# Reshaping a minibinder against staphylococcal mevalonate kinase

The target was mevalonate kinase from Staphylococcus.

Target sequence: MKTLSLDGYMVVIDTGVKGSTRQAVEDVHKLCEDPQYMSHVKHIGKLVLRASDVIEHHNFEALADIFNECHADLKALTVSHDKIEQLMKIGKENGAIAGKLTGAGRGGSMLLLAKDLPTAKNIVKAVEKAGAAHTWIENLGG

Starting minibinder: GEEEVEEFVRVFEGFFDPVAELRELAELRDAGRLSPEDFRERKRAILELLTPADPLASLGRVAAANADDPTITPSEVLRRAAERLRQ

This is the structural model for those sequences.
Amino acid sequence: MKTLSLDGYMVVIDTGVKGSTRQAVEDVHKLCEDPQYMSHVKHIGKLVLRASDVIEHHNFEALADIFNECHADLKALTVSHDKIEQLMKIGKENGAIAGKLTGAGRGGSMLLLAKDLPTAKNIVKAVEKAGAAHTWIENLGG
Amino acid sequence: GEEEVEEFVRVFEGFFDPVAELRELAELRDAGRLSPEDFRERKRAILELLTPADPLASLGRVAAANADDPTITPSEVLRRAAERLRQ
């Protein structure tokens, strides 16, 4: 078994907004009667498969691309939230190279990726000023 | 339909939350209750699940695996995704 080692940092953010898994899944189920929306769901599945390979090969930049693509699909499926988008924008203005919501969406938690610790700390400072309920930084290399 | 949504949500909400698990692991490491090697191993497992822990990622894996089947419905995707989570 190979040890995960990605040269980068992840900022985990609790937005403070509570979402509903049931409502999100129900809304997506209704949308997917239209193949255009089902194609977004299929693409997320392909990204999950690519993520496993990217992690195995220690490719932080490719993981960042996957996060951004995944979030775009989730947003198109209507499961983002104004607070998530606000914090995403703030994080990227402060050096985040990628981000995505995690869990069911419509609130909850989100992830941002940064190349180094000083950048991750700047992101934390900015999102906390904007009202994030809780943040912490994880070193993906250790 | 509605029955498949209910079943998937019930199964998914019984599934662990990898963000909460990663936070708990980090707290154990900081308290000295988890060796650095054990932390890294458990972190790796959790990080590989961060995308799959998204309920739409669970649906996506099923939809992608059946991309060539024009007869598969959103309700069937939900049903199969719930089965995969139970495993």

Every variant's structure and change in binding was computed, not measured.

## 1. p.Ala26Ser

Predicted affinity stayed about level with p.Ala26Ser, in the binder's second helix. Alanine had rested against target Trp136, whereas the serine hydrogen-bonded to target Glu138. One modest interaction seems to have been traded for another of similar worth, and the starting design remained the running best.

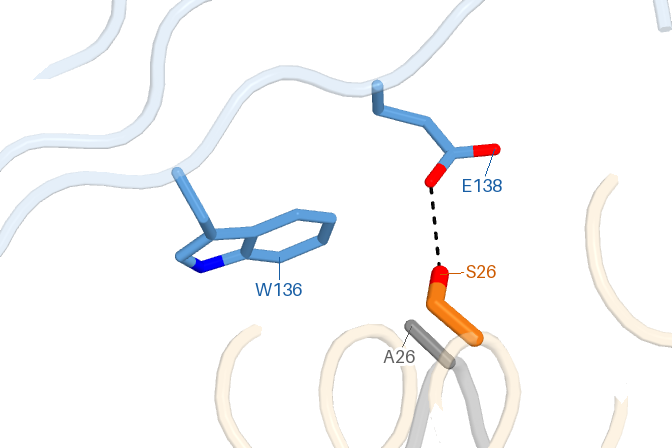
The p.Ala26Ser site, with the old side chain in gray, the new one in orange, and target Trp136 and Glu138 in blue. These views use one predicted model apiece and draw its polar contacts as dashes; the text follows the consensus of the predictions, so the two can differ.

## 2. p.Ala67Glu

The loop replacement p.Ala67Glu brought a predicted gain. Alanine had only grazed target Lys42, but the longer, negatively charged glutamate formed a salt bridge with target Lys46, suggesting that this basic patch suits an acidic partner. Elsewhere, binder Arg44 picked up a hydrogen bond to the backbone of target Lys2. This variant became the running best.

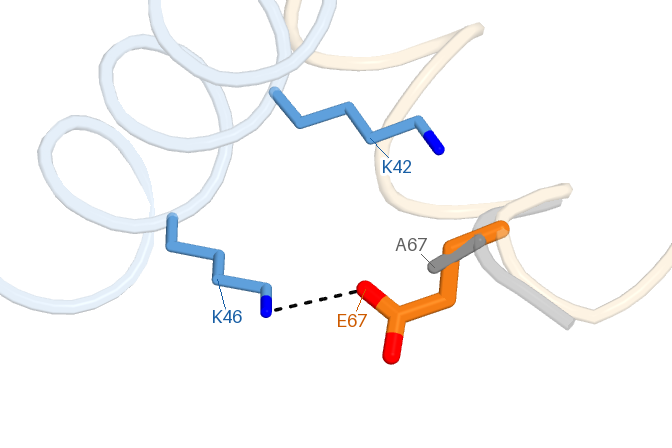
The p.Ala67Glu replacement beside target Lys42 and Lys46.

## 3. p.Glu2Asp/p.Phe39Glu/p.Asp54Gly/p.Ala64Glu

With p.Glu2Asp/p.Phe39Glu/p.Asp54Gly/p.Ala64Glu, the modelled interface improved, and all four replacements were carried forward. In binder helix 4, Glu64 kept alanine's contact with target Gly45 and also reached Lys46, placing more negative charge near the basic patch.

The other changes looked like sacrifices. Binder position 2 lost its salt bridge to target Arg22 and now sat near the like-charged target Glu26. Position 39 let go of target Glu138 and Gly142, and loop position 54 gave up a salt bridge to target Lys100 and hydrogen bonds to Thr102 and Gly103. Glycine may have let the loop settle differently, since binder Thr51 and Pro55 gained contacts with target Phe67 and Val25, respectively. No single replacement can take the credit.

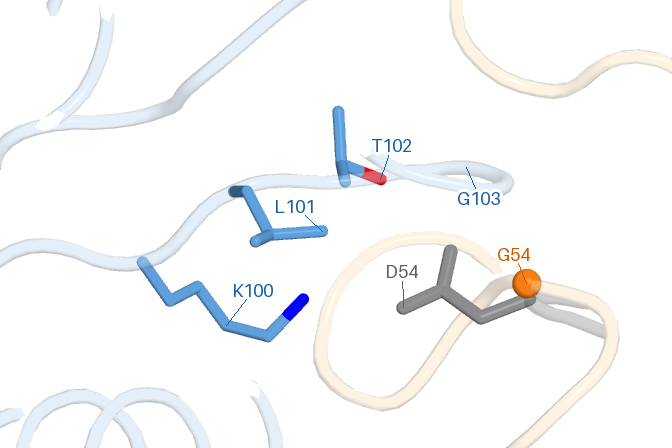
The p.Asp54Gly site with target Lys100, Leu101, Thr102 and Gly103.

## 4. p.Val5Tyr/p.Arg44Val

The pair p.Val5Tyr/p.Arg44Val ranked far worse and was dropped. Binder Val5, in helix 1, had leaned on target Glu26 and His29, while Arg44, in helix 3, had lain against target Thr3 and Leu4. The variant could not be placed reliably on the target, so crowding by tyrosine and the loss of arginine's reach are only possible explanations.

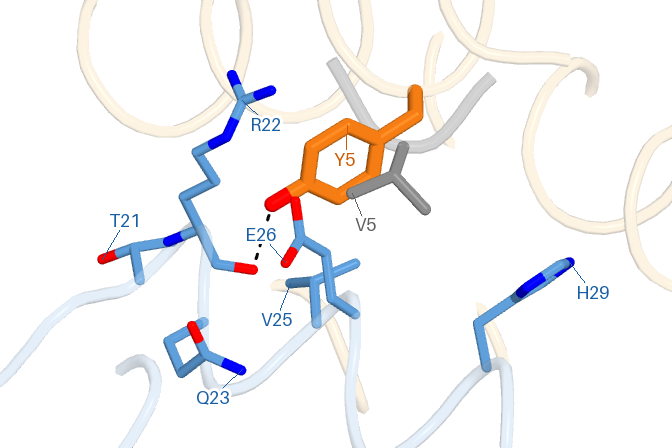
The p.Val5Tyr site near target Arg22, Val25, Glu26 and His29.

## 5. p.Thr51Tyr/p.Ala53Leu

Predicted affinity fell with p.Thr51Tyr/p.Ala53Leu, both in the loop after binder helix 3. Tyrosine retained threonine's contacts with target Leu63 and Phe67 and added Ala51 and Ile55, while leucine, like the alanine before it, only brushed the target. The broader hydrophobic contact does not explain the loss. Neither replacement was kept.

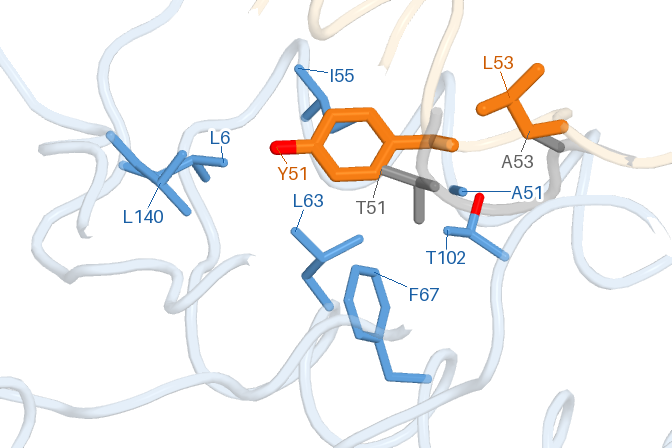
The p.Thr51Tyr/p.Ala53Leu pair among target Ala51, Ile55, Leu63, Phe67 and Thr102.

## 6. p.Phe12Tyr

Adding a hydroxyl in binder helix 1 through p.Phe12Tyr was computed to be favorable, giving a new running best. Either ring only skimmed target Thr21, and the other change, binder Arg44 approaching the like-charged target Lys2, would hardly be expected to help. The contacts leave this gain unexplained.

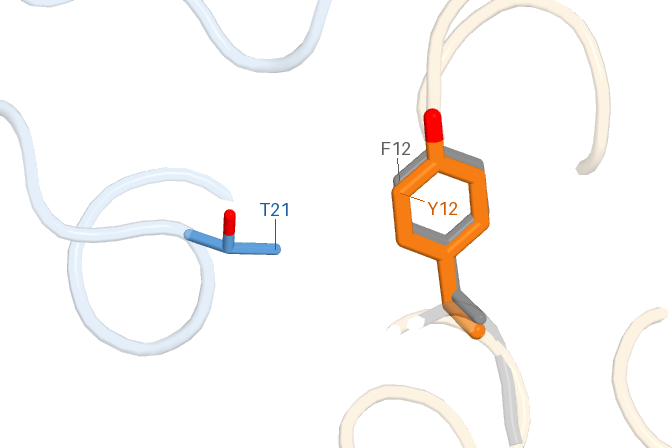
The p.Phe12Tyr replacement next to target Thr21.

## 7. p.Val77Phe

In binder helix 5, p.Val77Phe caused a large predicted loss and was discarded. Valine had scarcely reached target Met38. Phenylalanine pressed against it, but binder Pro74 lost its own contact with that methionine. The larger ring may have displaced a neighbor that already fitted well.

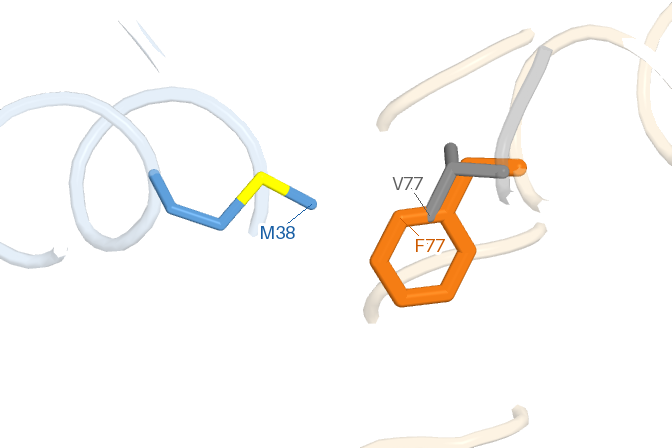
The p.Val77Phe replacement alongside target Met38.

## 8. p.Val9Phe

The p.Val9Phe variant ranked far below the running best. Valine, in binder helix 1, had nestled against target Arg22 and Val25, and with phenylalanine no trustworthy binding arrangement emerged. A plausible reading is that these helices meet too closely to admit an aromatic ring, and the valine stayed.

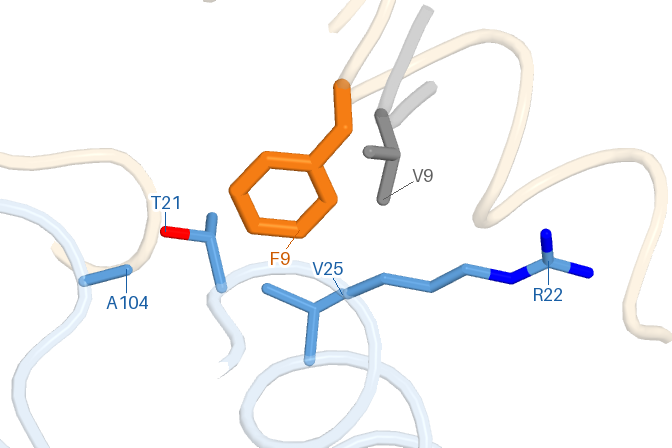
The p.Val9Phe site with target Thr21, Arg22, Val25 and Ala104.

## 9. p.Arg10Ala/p.Leu22Glu

Predicted affinity rose with p.Arg10Ala/p.Leu22Glu, and both joined the running best. Binder position 10, in helix 1, had no lasting target contact in either form. In helix 2, Glu22 preserved leucine's packing against target Trp136 and Glu138 and added a hydrogen bond to the tryptophan, whose ring NH can donate to a carboxylate.

Although this put a negative charge near target Glu138, the surrounding pairs rearranged. Binder Arg42 took over from Lys43 in bridging to Glu138, binder Glu39 no longer sat near that acid, and binder Arg23 paired with target Asp14. This network may underlie the gain, though the replacements were not tried separately.

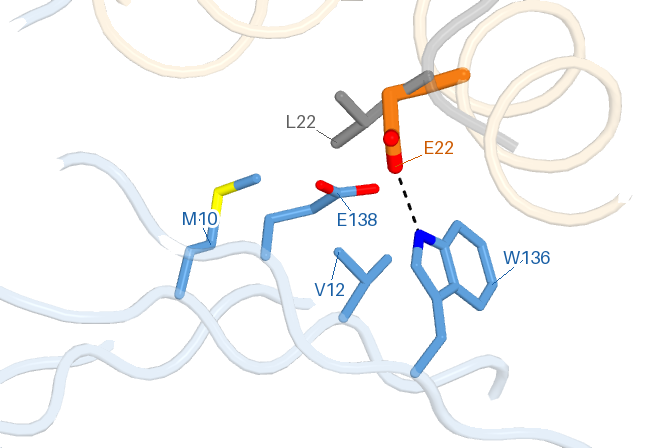
The p.Leu22Glu replacement facing target Met10, Val12, Trp136 and Glu138.

## 10. p.Val19Leu/p.Ile46Leu/p.Leu50Phe/p.Gly54Asp

The modelled interface deteriorated sharply with p.Val19Leu/p.Ile46Leu/p.Leu50Phe/p.Gly54Asp, so none was retained. Binder position 19 still met target Ser109. In helix 3, Leu46 lost isoleucine's contacts with target Leu4 and Met10, and Phe50 reached target Ala51 and Ile55 but left Leu140. Restoring binder Asp54 recovered the salt bridge to target Lys100, yet helix 2 lost its polar links to target Trp136 and Asp14. Altered hydrophobic shapes may have unsettled the fit, but the cause cannot be isolated.

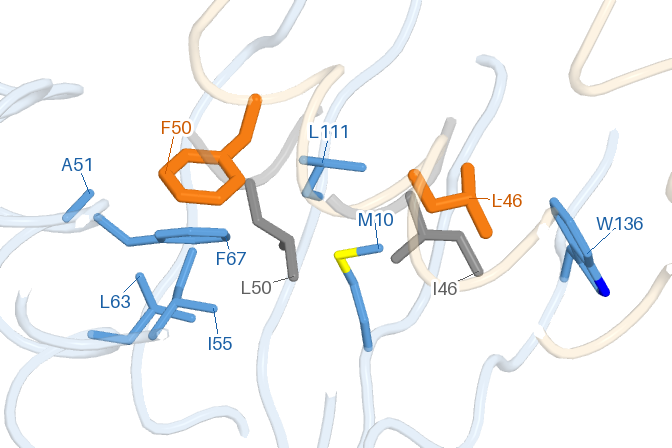
The p.Ile46Leu/p.Leu50Phe sites near target Met10, Ile55, Leu63 and Phe67, with the old binder laid onto the new pose.

## 11. p.Thr51Trp

The loop replacement p.Thr51Trp was computed to be strongly unfavorable and was set aside. Threonine had lightly touched the target helix bearing Val48 and Ile55. Tryptophan engaged target Ala51, Phe67 and Lys100, while binder Val19 left target Ser109 and binder Glu22 lost its hydrogen bond to target Trp136. Making room for the ring probably disturbed helix 2.

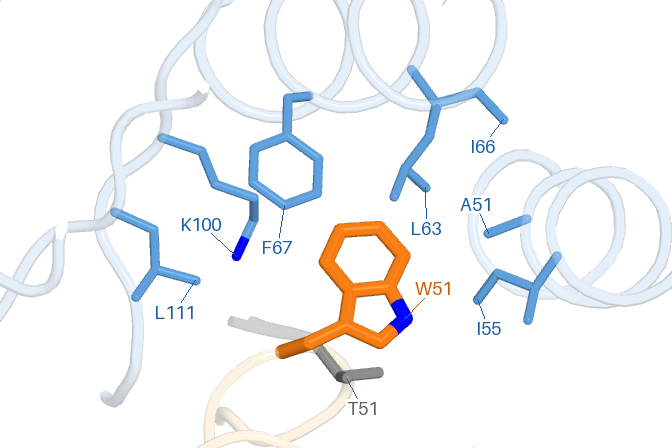
The p.Thr51Trp site among target Ala51, Phe67 and Lys100, with the old binder superimposed on the new pose.

## 12. p.Ala57Glu

In binder helix 4, p.Ala57Glu left predicted affinity essentially unchanged and was not adopted. Glutamate firmed up alanine's faint contacts with target Ile44 and Val48 and formed a salt bridge with target Lys100. Losses elsewhere, including binder Pro52's contact with target Cys70, may have canceled the benefit, as might the cost of placing a charge beside hydrophobic residues.

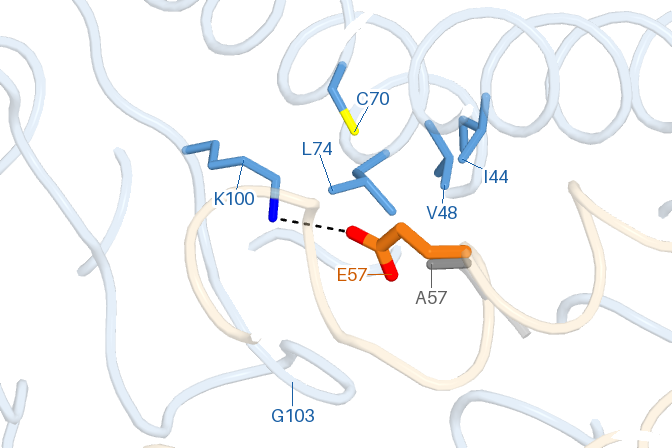
The p.Ala57Glu replacement with target Ile44, Val48 and Lys100.

## 13. p.Val19Arg/p.Gly60Val

A large predicted loss followed p.Val19Arg/p.Gly60Val, leaving the running best in place. Binder Val19 had touched target Ser109, and Gly60, in helix 4, had just grazed target Val41 and Gly45. The variant's placement was too uncertain to interpret, though either a long charged side chain or a branched one replacing glycine could have spoiled the fit.

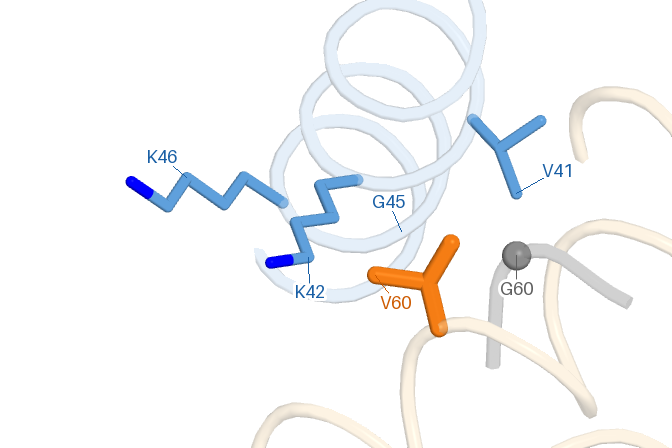
The p.Gly60Val site opposite target Val41, Lys42, Gly45 and Lys46.

## 14. p.Gly60Tyr

On its own, p.Gly60Tyr ranked far worse and was rejected. The ring lay against target Val41 and Ile44, but binder Pro55 lost contact with target Val25 and Gly103, and binder Leu49 with target Thr102. Consistent with the previous variant, glycine's lack of a side chain may be what lets helix 4 sit close to the target.

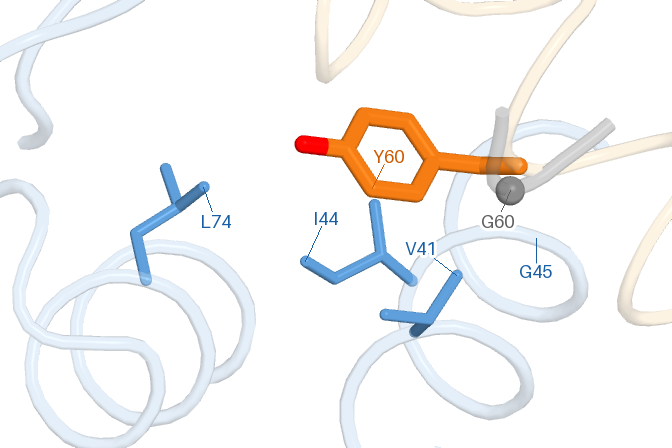
The p.Gly60Tyr replacement beside target Val41, Ile44, Gly45 and Leu74.

## 15. p.Val5His

Predicted affinity fell steeply with p.Val5His, in binder helix 1. Histidine kept valine's contacts with target Glu26 and His29 and even hydrogen-bonded to the latter. Farther away, binder Leu49 parted from target Thr102, and binder Glu64 from target Leu49. The local contacts do not explain the drop, but this and the earlier tyrosine variant suggest a preference for the compact valine, which was retained.

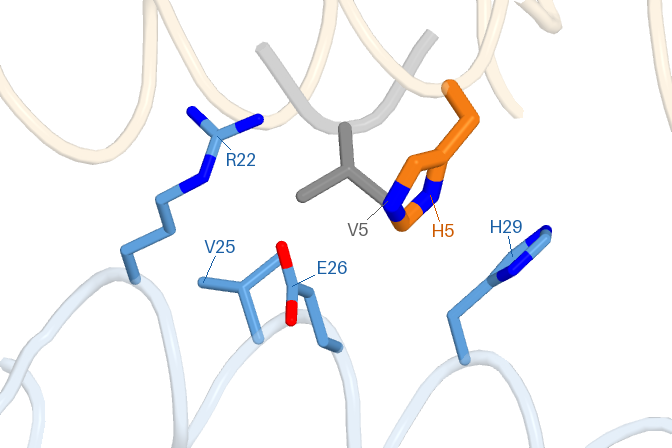
The p.Val5His replacement near target Arg22, Val25, Glu26 and His29.

## 16. p.Asp2Asn/p.Ala26Tyr

Combining p.Asp2Asn/p.Ala26Tyr was computed to be unfavorable, and neither went forward. Asparagine removed the like-charge pairing with target Glu26 but made little contact. In binder helix 2, tyrosine settled against target Trp136, which alanine had only skimmed, while nearby binder Arg29 lost its salt bridge to target Glu138. That loss may have outweighed any benefit.

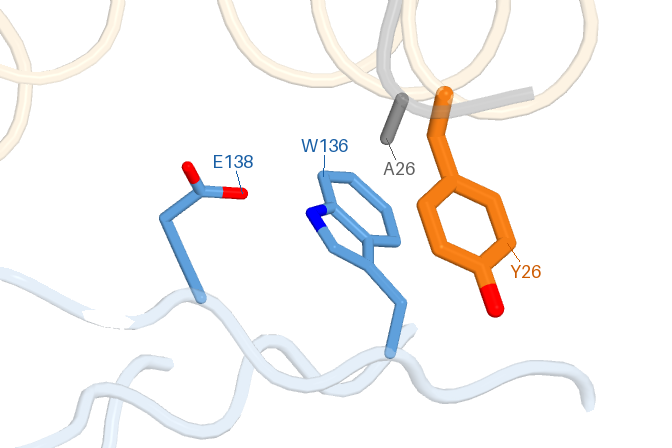
The p.Ala26Tyr site with target Trp136 and Glu138.

## 17. p.Pro52Tyr/p.Glu64Asn

With p.Pro52Tyr/p.Glu64Asn, the modelled interface deteriorated greatly, and the pair was dropped. The binder's loop proline had fitted against target Val48, Cys70 and Lys100; tyrosine kept Val48 but otherwise met target Ala51 and Ser52. Binder Asn64 hydrogen-bonded to the backbone of target Lys42 but offered Lys46 no negative charge. The whole binder shifted, loosening helix 2 contacts, perhaps because the loop had lost proline's rigidity.

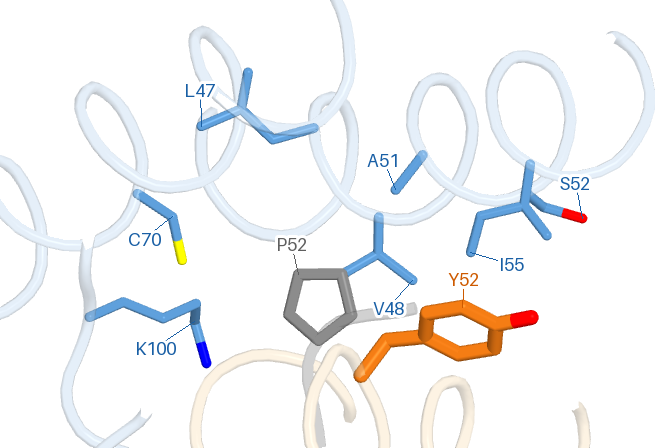
The p.Pro52Tyr site among target Val48, Ala51, Ser52, Cys70 and Lys100.

## 18. p.Arg42Met

In binder helix 3, p.Arg42Met produced a large predicted loss, so arginine stayed. The salt bridge to target Glu138 disappeared, and neutral methionine found no stable partner. Binder Glu22 and Arg23 also lost their polar links to target Trp136 and Asp14. Arg42 probably supports that network by offsetting the neighboring negative charges.

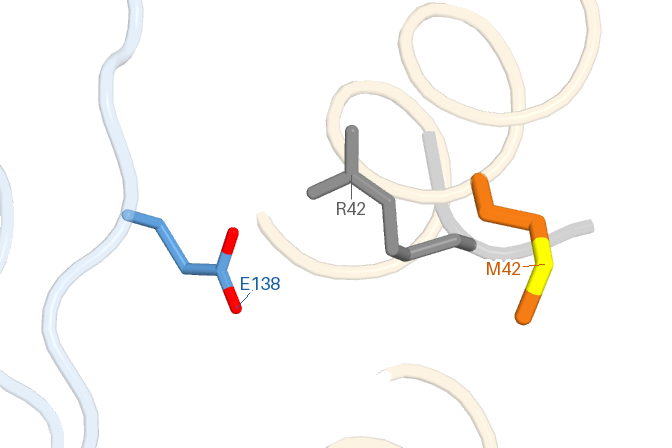
The p.Arg42Met replacement and target Glu138.

## 19. p.Lys43Gly/p.Arg61Tyr

The p.Lys43Gly/p.Arg61Tyr variant ranked worse and was not kept. Binder position 43 had no persistent target contact before or after, although glycine could have weakened helix 3. In helix 4, tyrosine exchanged arginine's contact with target Val48 for one with target Leu49, which binder Glu64 no longer touched. Either change might have been responsible.

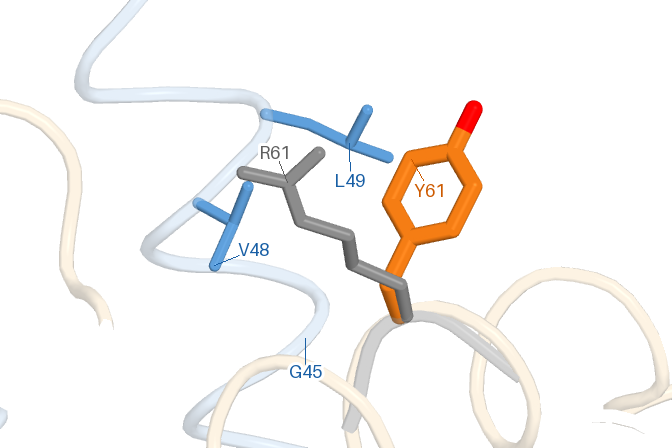
The p.Arg61Tyr site beside target Gly45, Val48 and Leu49.

## The overall best design

Variant 9 was the overall best, ranking far better than the start, with a confidently predicted interface. It carried p.Glu2Asp/p.Arg10Ala/p.Phe12Tyr/p.Leu22Glu/p.Phe39Glu/p.Asp54Gly/p.Ala64Glu/p.Ala67Glu.

Final sequence: GDEEVEEFVAVYEGFFDPVAEERELAELRDAGRLSPEDERERKRAILELLTPAGPLASLGRVAEANEDDPTITPSEVLRRAAERLRQ

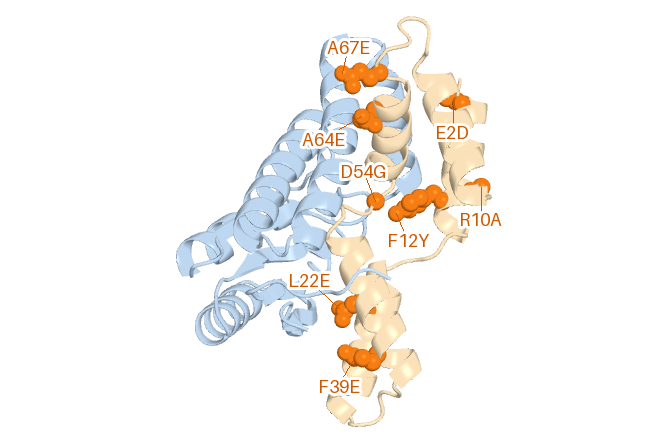
The final complex, with the target in pale blue, the binder in pale orange, and side chains that differ from the start as orange spheres.

## What this target wants from a binder

The predictions favor complementary charge in two places. Target Lys46 suits an acid at binder position 67, with Glu64 alongside. Around target Asp14, Trp136 and Glu138, they favor binder arginines at 23, 29 and especially 42, with a hydrogen-bonding glutamate at 22.

Hydrophobic side chains carry much of the remaining modelled interface. Binder Val5, Phe8 and Val9 line the target helix from Arg22 to His29; binder Ile46 and Leu47 cover target Leu4; and binder Leu50 meets target Leu63 and Phe67. Binder Pro52 rests on target Val48, and Leu56, which was never varied, sits among target Val28, Leu74, Leu77 and Val79.

Above all, the predictions favor keeping the binder's compact residues compact: valine at 5, 9 and 77, threonine at 51 and glycine at 60. They disfavor aromatic rings at those positions, removing Arg42's charge, and gaining a local contact at the expense of established ones elsewhere.